Biochemist: Which surface does the binder cover? The target is a nitroreductase family deazaflavin-dependent oxidoreductase from Actinomycetes, and the binder is an 82-residue miniprotein.

Target sequence: MTDDRSSRVANLAARLLRTRWLVRAPIWIFRAGLGGVFGQRLLMLEHVGRKSRQPRYVVLEVVDRTETGYVLAAGFGERTQWLRNLDAHPGAHVSIGVRSRIPVEARRLTPAEAAETLQRYAARNPRAWAKLRPVFERTLGAPISESGTTLPMVALTETSPDA

Starting binder: SISLPEQALIYSYAFLSLIDAKIAGASKATIKAKADRFEKELANLFDVIDEADKKDPDDEELNDIKQYSRFLYRLYAMIFGS

Predicted complex (target, then binder):
Amino acid sequence: MTDDRSSRVANLAARLLRTRWLVRAPIWIFRAGLGGVFGQRLLMLEHVGRKSRQPRYVVLEVVDRTETGYVLAAGFGERTQWLRNLDAHPGAHVSIGVRSRIPVEARRLTPAEAAETLQRYAARNPRAWAKLRPVFERTLGAPISESGTTLPMVALTETSPDA
Amino acid sequence: SISLPEQALIYSYAFLSLIDAKIAGASKATIKAKADRFEKELANLFDVIDEADKKDPDDEELNDIKQYSRFLYRLYAMIFGS
């Protein structure tokens, strides 16, 4: 074997380490308290892994803001890990803007609620929606329209500790 | 054939190249060409994700890359889709 083979393995290992760091960098930005750079359009979800029972973190787009919370979409459909985790353990926390670890409770939207949410998103963000819709359809594996969709969506409602 | 982490890096570099061009005030034609390249690399990444998903849908690296792929695309859409 030659030094060239050893060098290729070392280069692959370095690439894998850089990729692992890079793909998790958005989480570290939020955990360092710097999530405000993303405004109100992205949040970090802290939730319970259904198998590990440990905290899991994911950064997601806010598709809609409500008086009591936020709406998220699972673009990879029902197999989406954070979605399945919330099905098992609906209590979670959200960091958004300068706010950190806001307690929330997850609820699945009905298809009618999902369609209405997408209608509002498309109306507010027509250029962004034109770019996002084909990506949602690609990862969902099904067409999406504002009149009806199988795109799984979740409402996160801020919980009041006084309850 | 390209590995999942290698394609994720290529996708990331395409985004950075597009961002560099925007900051530099590049022409509309240059921005479009780089945006087209970025979207092609996303499509390539989704193909690699699909193959990895068949093998082990619970793989932690796969799921991290899935979420990262959407995060970066959402940034792209916010910057270039408003």

Structural biologist: It covers parts of several helices, strands and loops. Hydrophobic target residues such as V23, F38, F76 and L132 lie among basic ones, including R24, R56, K131 and R138. The binder's third helix makes most of the contacts, helped by the other two. All structures and binding effects here are computed, and none has been tested experimentally.

Biochemist: In the binder's third helix, Q67 rests against the target's strand residue V58. Does Q67L reduce predicted affinity?

Structural biologist: Yes, sharply, and no reliable bound arrangement emerges. Leucine looks a natural partner for valine, so that contact doesn't explain the loss. The site may need glutamine's polar tip. The starting design remains the current lead.

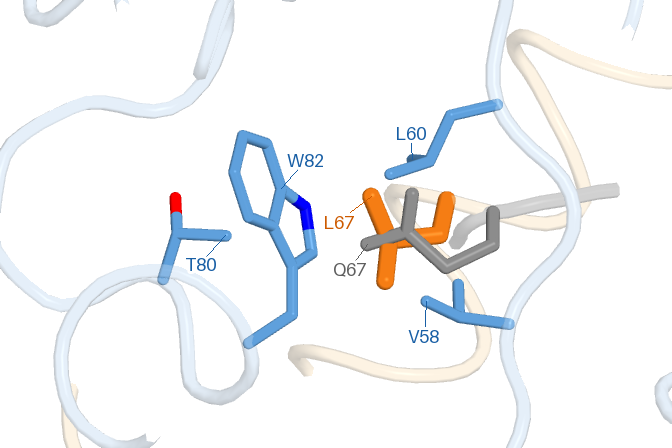
Q67L near target V58 and W82, with the old side chain gray, the new one orange and target residues blue. Here and below, any dashes link polar atoms that lie close in one sampled model; the description keeps to bonds found in a majority of the models.

Biochemist: On the same helix, E60 forms a salt bridge with the target's R56. Could E60K weaken the interaction?

Structural biologist: Yes, it likely weakens it greatly, and the binder can't be placed with confidence. Reversing the charge presumably turns attraction to the arginine into repulsion. E60 stays.

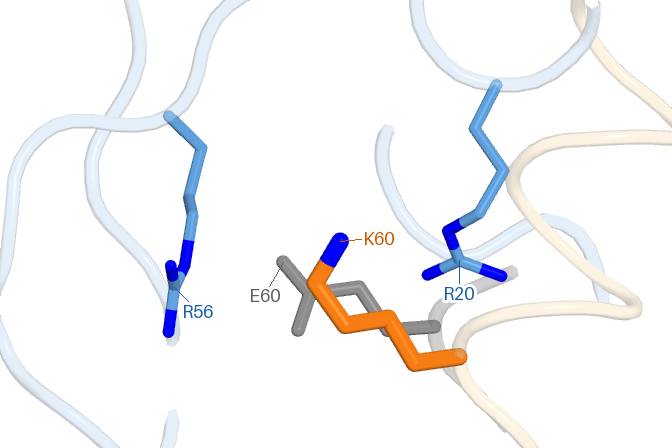
E60K with target R20 and R56.

Biochemist: D53, in the binder's second helix, pairs with R79 in a target loop. Does D53Q make this a better binder?

Structural biologist: No, a far worse one by prediction, with no trustworthy binding mode. Glutamine can hydrogen-bond but is neutral, so losing the salt bridge is a plausible cause. D53 stays.

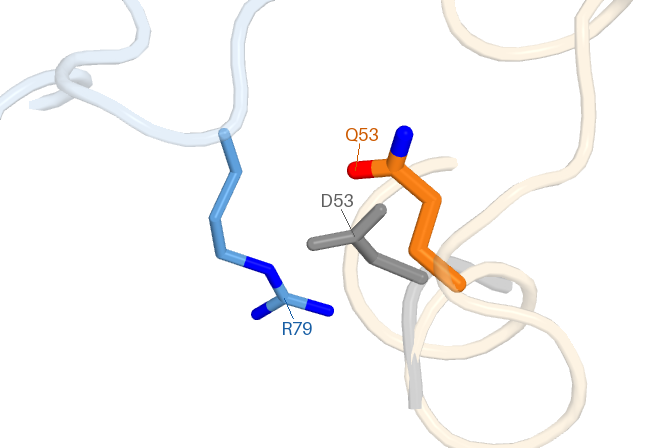
D53Q beside target R79, with the variant laid onto the earlier design's pose.

Biochemist: Also in the second helix, F46 sits against the target's F76, V135, R138 and T139. Does F46L leave binding unchanged?

Structural biologist: No, predicted binding goes up. Leucine gives up V135 but keeps F76, R138 and T139. It is still hydrophobic, and may fit the space more comfortably than a rigid ring. This design becomes the current lead.

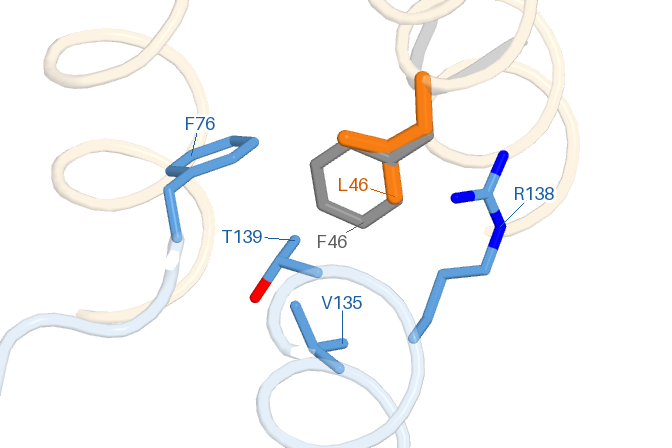
F46L among target F76, V135, R138 and T139.

Biochemist: I'd welcome your opinion on whether L46S, replacing that leucine against the target's F76, R138 and T139, pushes affinity up or down.

Structural biologist: Far down, in the prediction, and the complex has no dependable geometry. Serine is probably too small and polar to cover this patch, as both leucine and phenylalanine can. L46 stays.

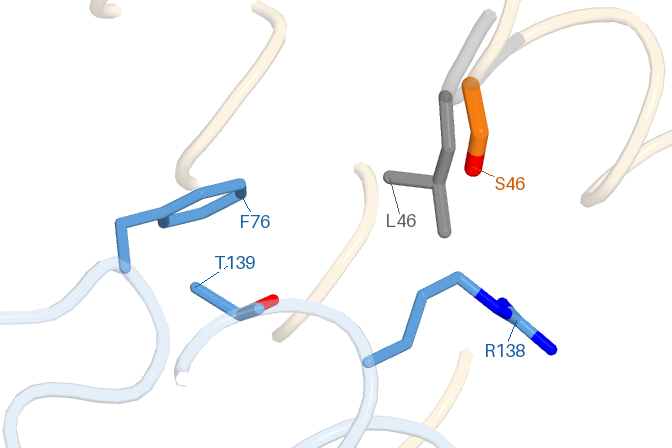
L46S with target F76, R138 and T139.

Biochemist: The binder's R74, in the third helix, touches the target's L132 and bridges to E61, but also lies near the target's positive R41. Does R74M reduce affinity?

Structural biologist: No, the estimate is about the same. Methionine still contacts E61 and L132, and losing the salt bridge may be offset by relief from R41's repulsion. Elsewhere, binder I65 loses target V23, and binder A77 loses target K131. The current lead keeps R74.

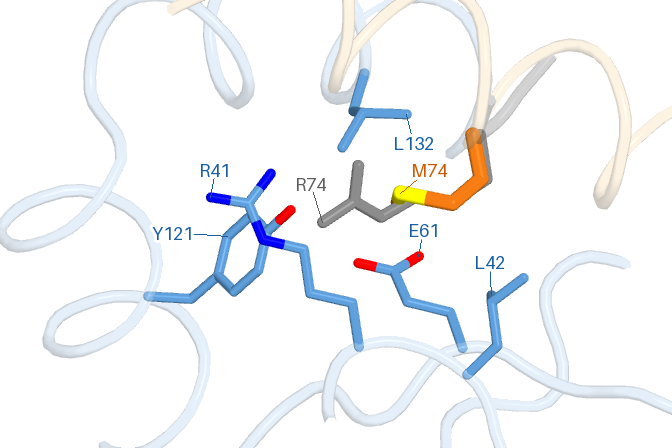
R74M with target R41, E61 and L132.

Biochemist: D47, in the binder's second helix, makes a salt bridge with the target's R138. Could D47E weaken the interaction?

Structural biologist: Yes, it likely does. Glutamate retains the bridge, so the contacts don't explain the decline. Its longer side chain may cost more to hold in place. D47 stays.

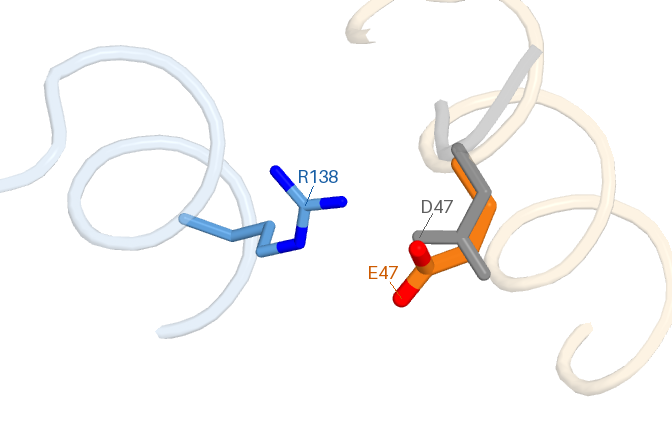
D47E beside target R138.

Biochemist: F80, at the end of the binder's third helix, only grazes the target's K131. Does F80Y make a better binder?

Structural biologist: No, it is predicted to be much the same. Tyrosine finds no lasting partner, and the contacts of binder I65 with target V23 and binder A77 with target K131 drop away. The position seems too peripheral for a hydroxyl to help. F80 stays.

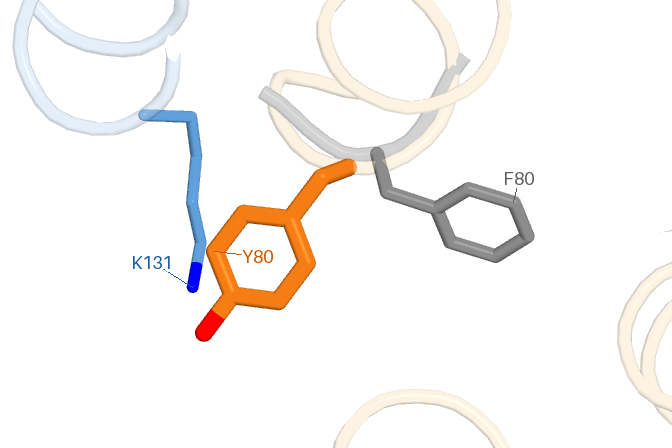
F80Y near target K131.

Biochemist: The binder's D64, in the third helix, pairs with the target's helical R24. Does D64E leave binding unchanged?

Structural biologist: Yes, essentially unchanged in the model. Glutamate keeps the salt bridge, and this site apparently accommodates the extra length, unlike position 47. The current lead keeps D64.

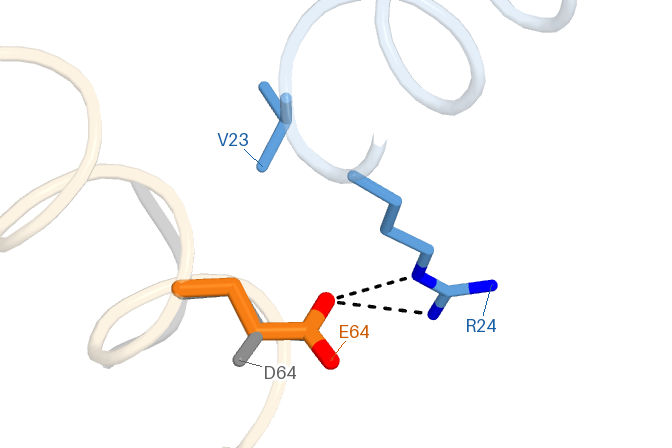
D64E with target V23 and R24.

Biochemist: Its neighbor I65 leans on the target's V23. Would you expect I65E to push affinity up or down?

Structural biologist: Down, by a large predicted margin. Glutamate makes no stable target contact, and the binder shifts. Binder M78 picks up target L42 and E61, and binder L46 gains a backbone hydrogen bond with target R138. However, L46 loses target T139, binder L42 loses target V135, and binder D58 loses its hydrogen bond to target Q81. A charge probably suits this hydrophobic spot poorly. I65 stays.

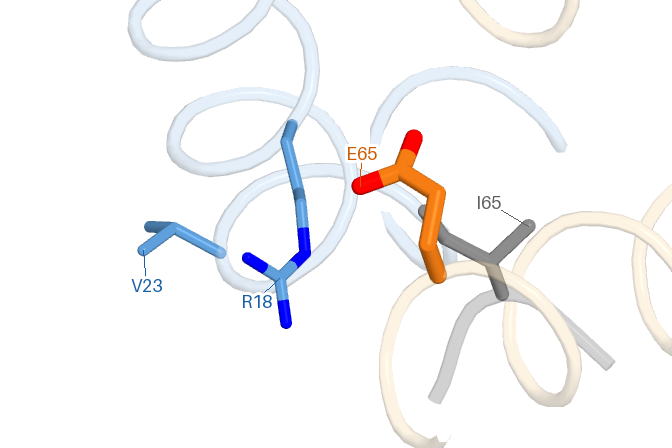
I65E with target R18 and V23.

Biochemist: N63, in the same binder helix, lies against the target's Q81. Does N63D reduce affinity?

Structural biologist: No, it is predicted to raise it. Aspartate keeps the Q81 contact, while binder E60 now nestles against target R56. A negative charge with almost no change in shape plausibly suits this arginine-rich surface. The current lead now carries F46L+N63D.

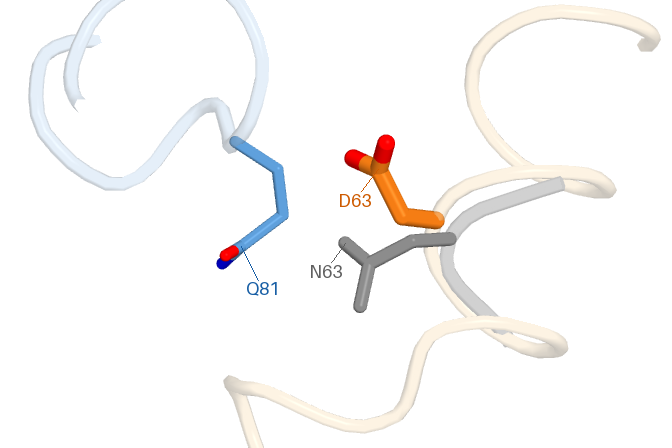
N63D beside target Q81.

Biochemist: In that lead, binder F80 still just brushes the target's K131. Could F80Y weaken the interaction in this background?

Structural biologist: Unlikely; it should stay similar. Tyrosine again has no persistent contact. Binder A77 loses target K131, and binder S82 loses a backbone hydrogen bond with target R127, apparently at little cost along this edge. F80 stays.

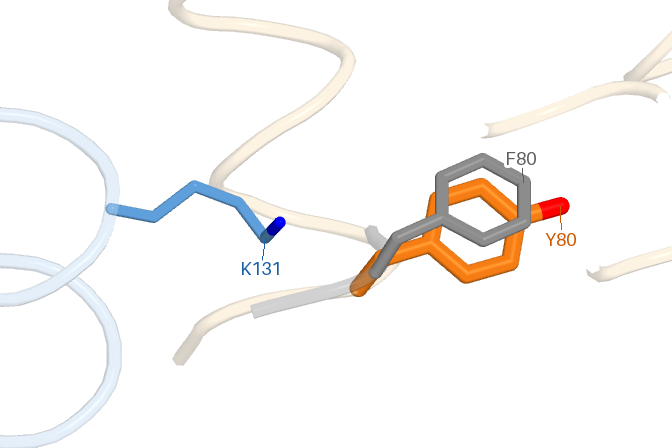
F80Y near target K131, in the design carrying N63D.

Biochemist: Y13, in the binder's first helix, hydrogen-bonds to the target's R18. Does Y13R make a better binder?

Structural biologist: No, the prediction is hardly different. Arginine holds on to nothing on the target, and binder L9, E60 and I65 lose their packing against target R15, R56 and V23, respectively. The hydrogen bond seems dispensable, and the flexible arginine may simply avoid R18. Y13 stays.

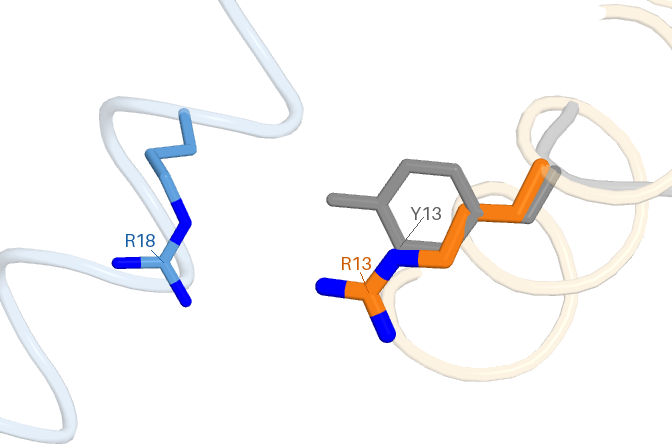
Y13R near target R18.

Biochemist: In the current lead, L75 of the third helix makes only glancing contact with the target's L42. Does L75F leave binding unchanged?

Structural biologist: Yes, about unchanged, as modeled. The ring settles against target F38 and L42, and binder M78 gains target A128. Why the added contact brings no benefit is unclear, though fitting the larger side chain may carry a cost. L75 stays.

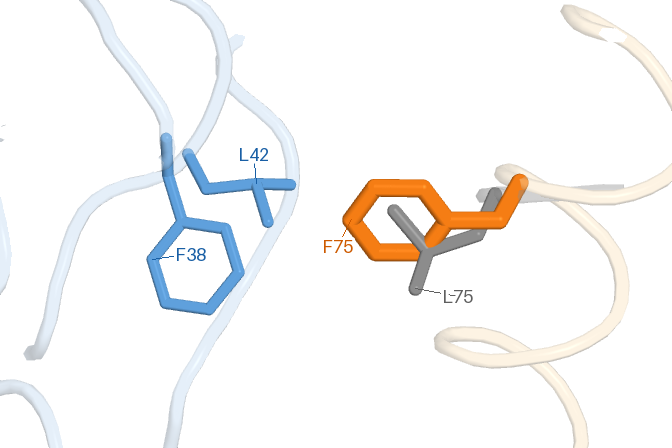
L75F with target F38 and L42.

Biochemist: E39, in the binder's second helix, scarcely reaches the target's K131 in this lead. What's your view: does E39D push affinity up or down?

Structural biologist: Neither direction, the prediction suggests. The shorter aspartate has no consistent target contact. Binder I65 loses target V23, and binder Y73 loses its hydrogen bond to the backbone of target K131. The glutamate's marginal contact probably contributes little. E39 stays.

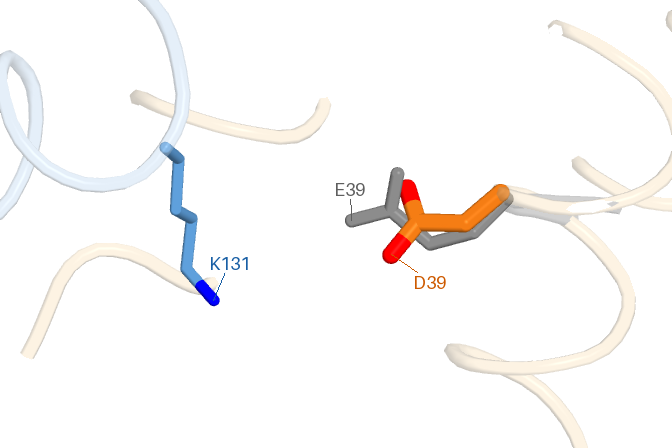
E39D near target K131.

Biochemist: A77, in the binder's third helix, sits against K131 and L132 on a target helix. Does A77V reduce affinity?

Structural biologist: No, it raises the computed affinity. Valine keeps both contacts and adds target A128, so it likely fills space that alanine leaves open. Binder D64 gains a salt bridge with target R56, and binder Y68 reaches target P26. In exchange, binder Y73 and Y76 stop packing against target K131, and binder S82 loses its backbone hydrogen bond with target R127. This becomes the current lead.

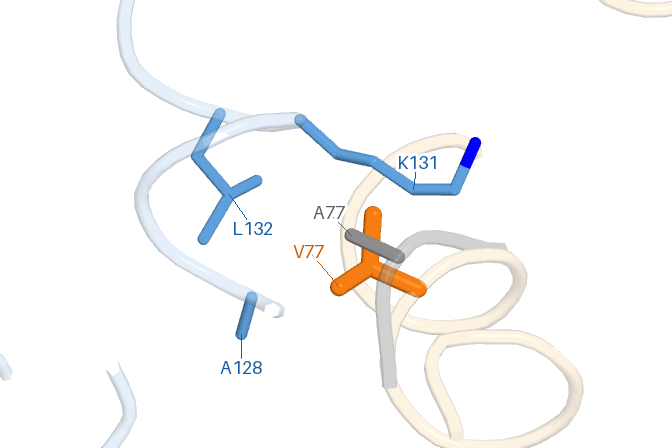
A77V with target A128, K131 and L132.

Biochemist: Which design is best overall?

Structural biologist: The one carrying F46L+N63D+A77V. It is predicted to bind far better than the starting design, and its interface is modeled with confidence.

Final binder: SISLPEQALIYSYAFLSLIDAKIAGASKATIKAKADRFEKELANLLDVIDEADKKDPDDEELDDIKQYSRFLYRLYVMIFGS

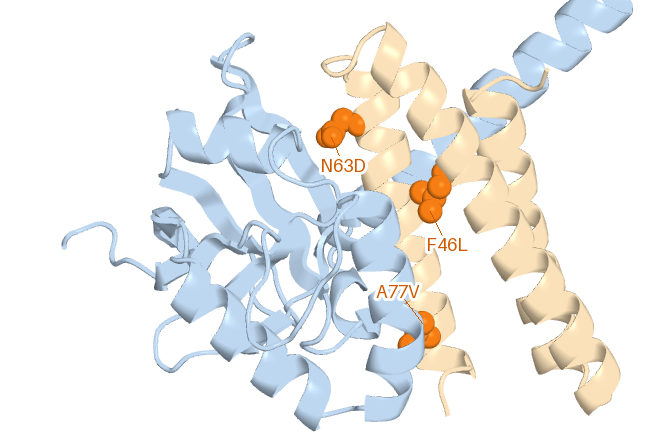
The whole final complex, with the target pale blue, the binder pale orange and the side chains that differ from the start as orange spheres.

Biochemist: So what does this target want from a binder?

Structural biologist: The predictions favor well-fitted hydrophobic side chains with acidic ones around them. On the binder, that means leucine at 46 against target F76, isoleucine at 65 against target V23, and valine at 77 against target A128, K131 and L132. Binder Y68, R70, F71 and Y73 also make extensive contacts in the model, though no substitution probes them.

Among polar binder residues, the predictions favor D47 for target R138, D53 for target R79 and E60 for target R56, along with aspartate at 63 and glutamine at 67. Either acid serves at 64, and the substitutions at 13, 39, 74, 75 and 80 make little predicted difference.

They argue against neutralizing D53, reversing E60, lengthening D47, putting serine at 46 or glutamate at 65, and trading Q67 for leucine. Even on this basic surface, added negative charge is favored only in the right place, and extra contact alone doesn't ensure better predicted binding.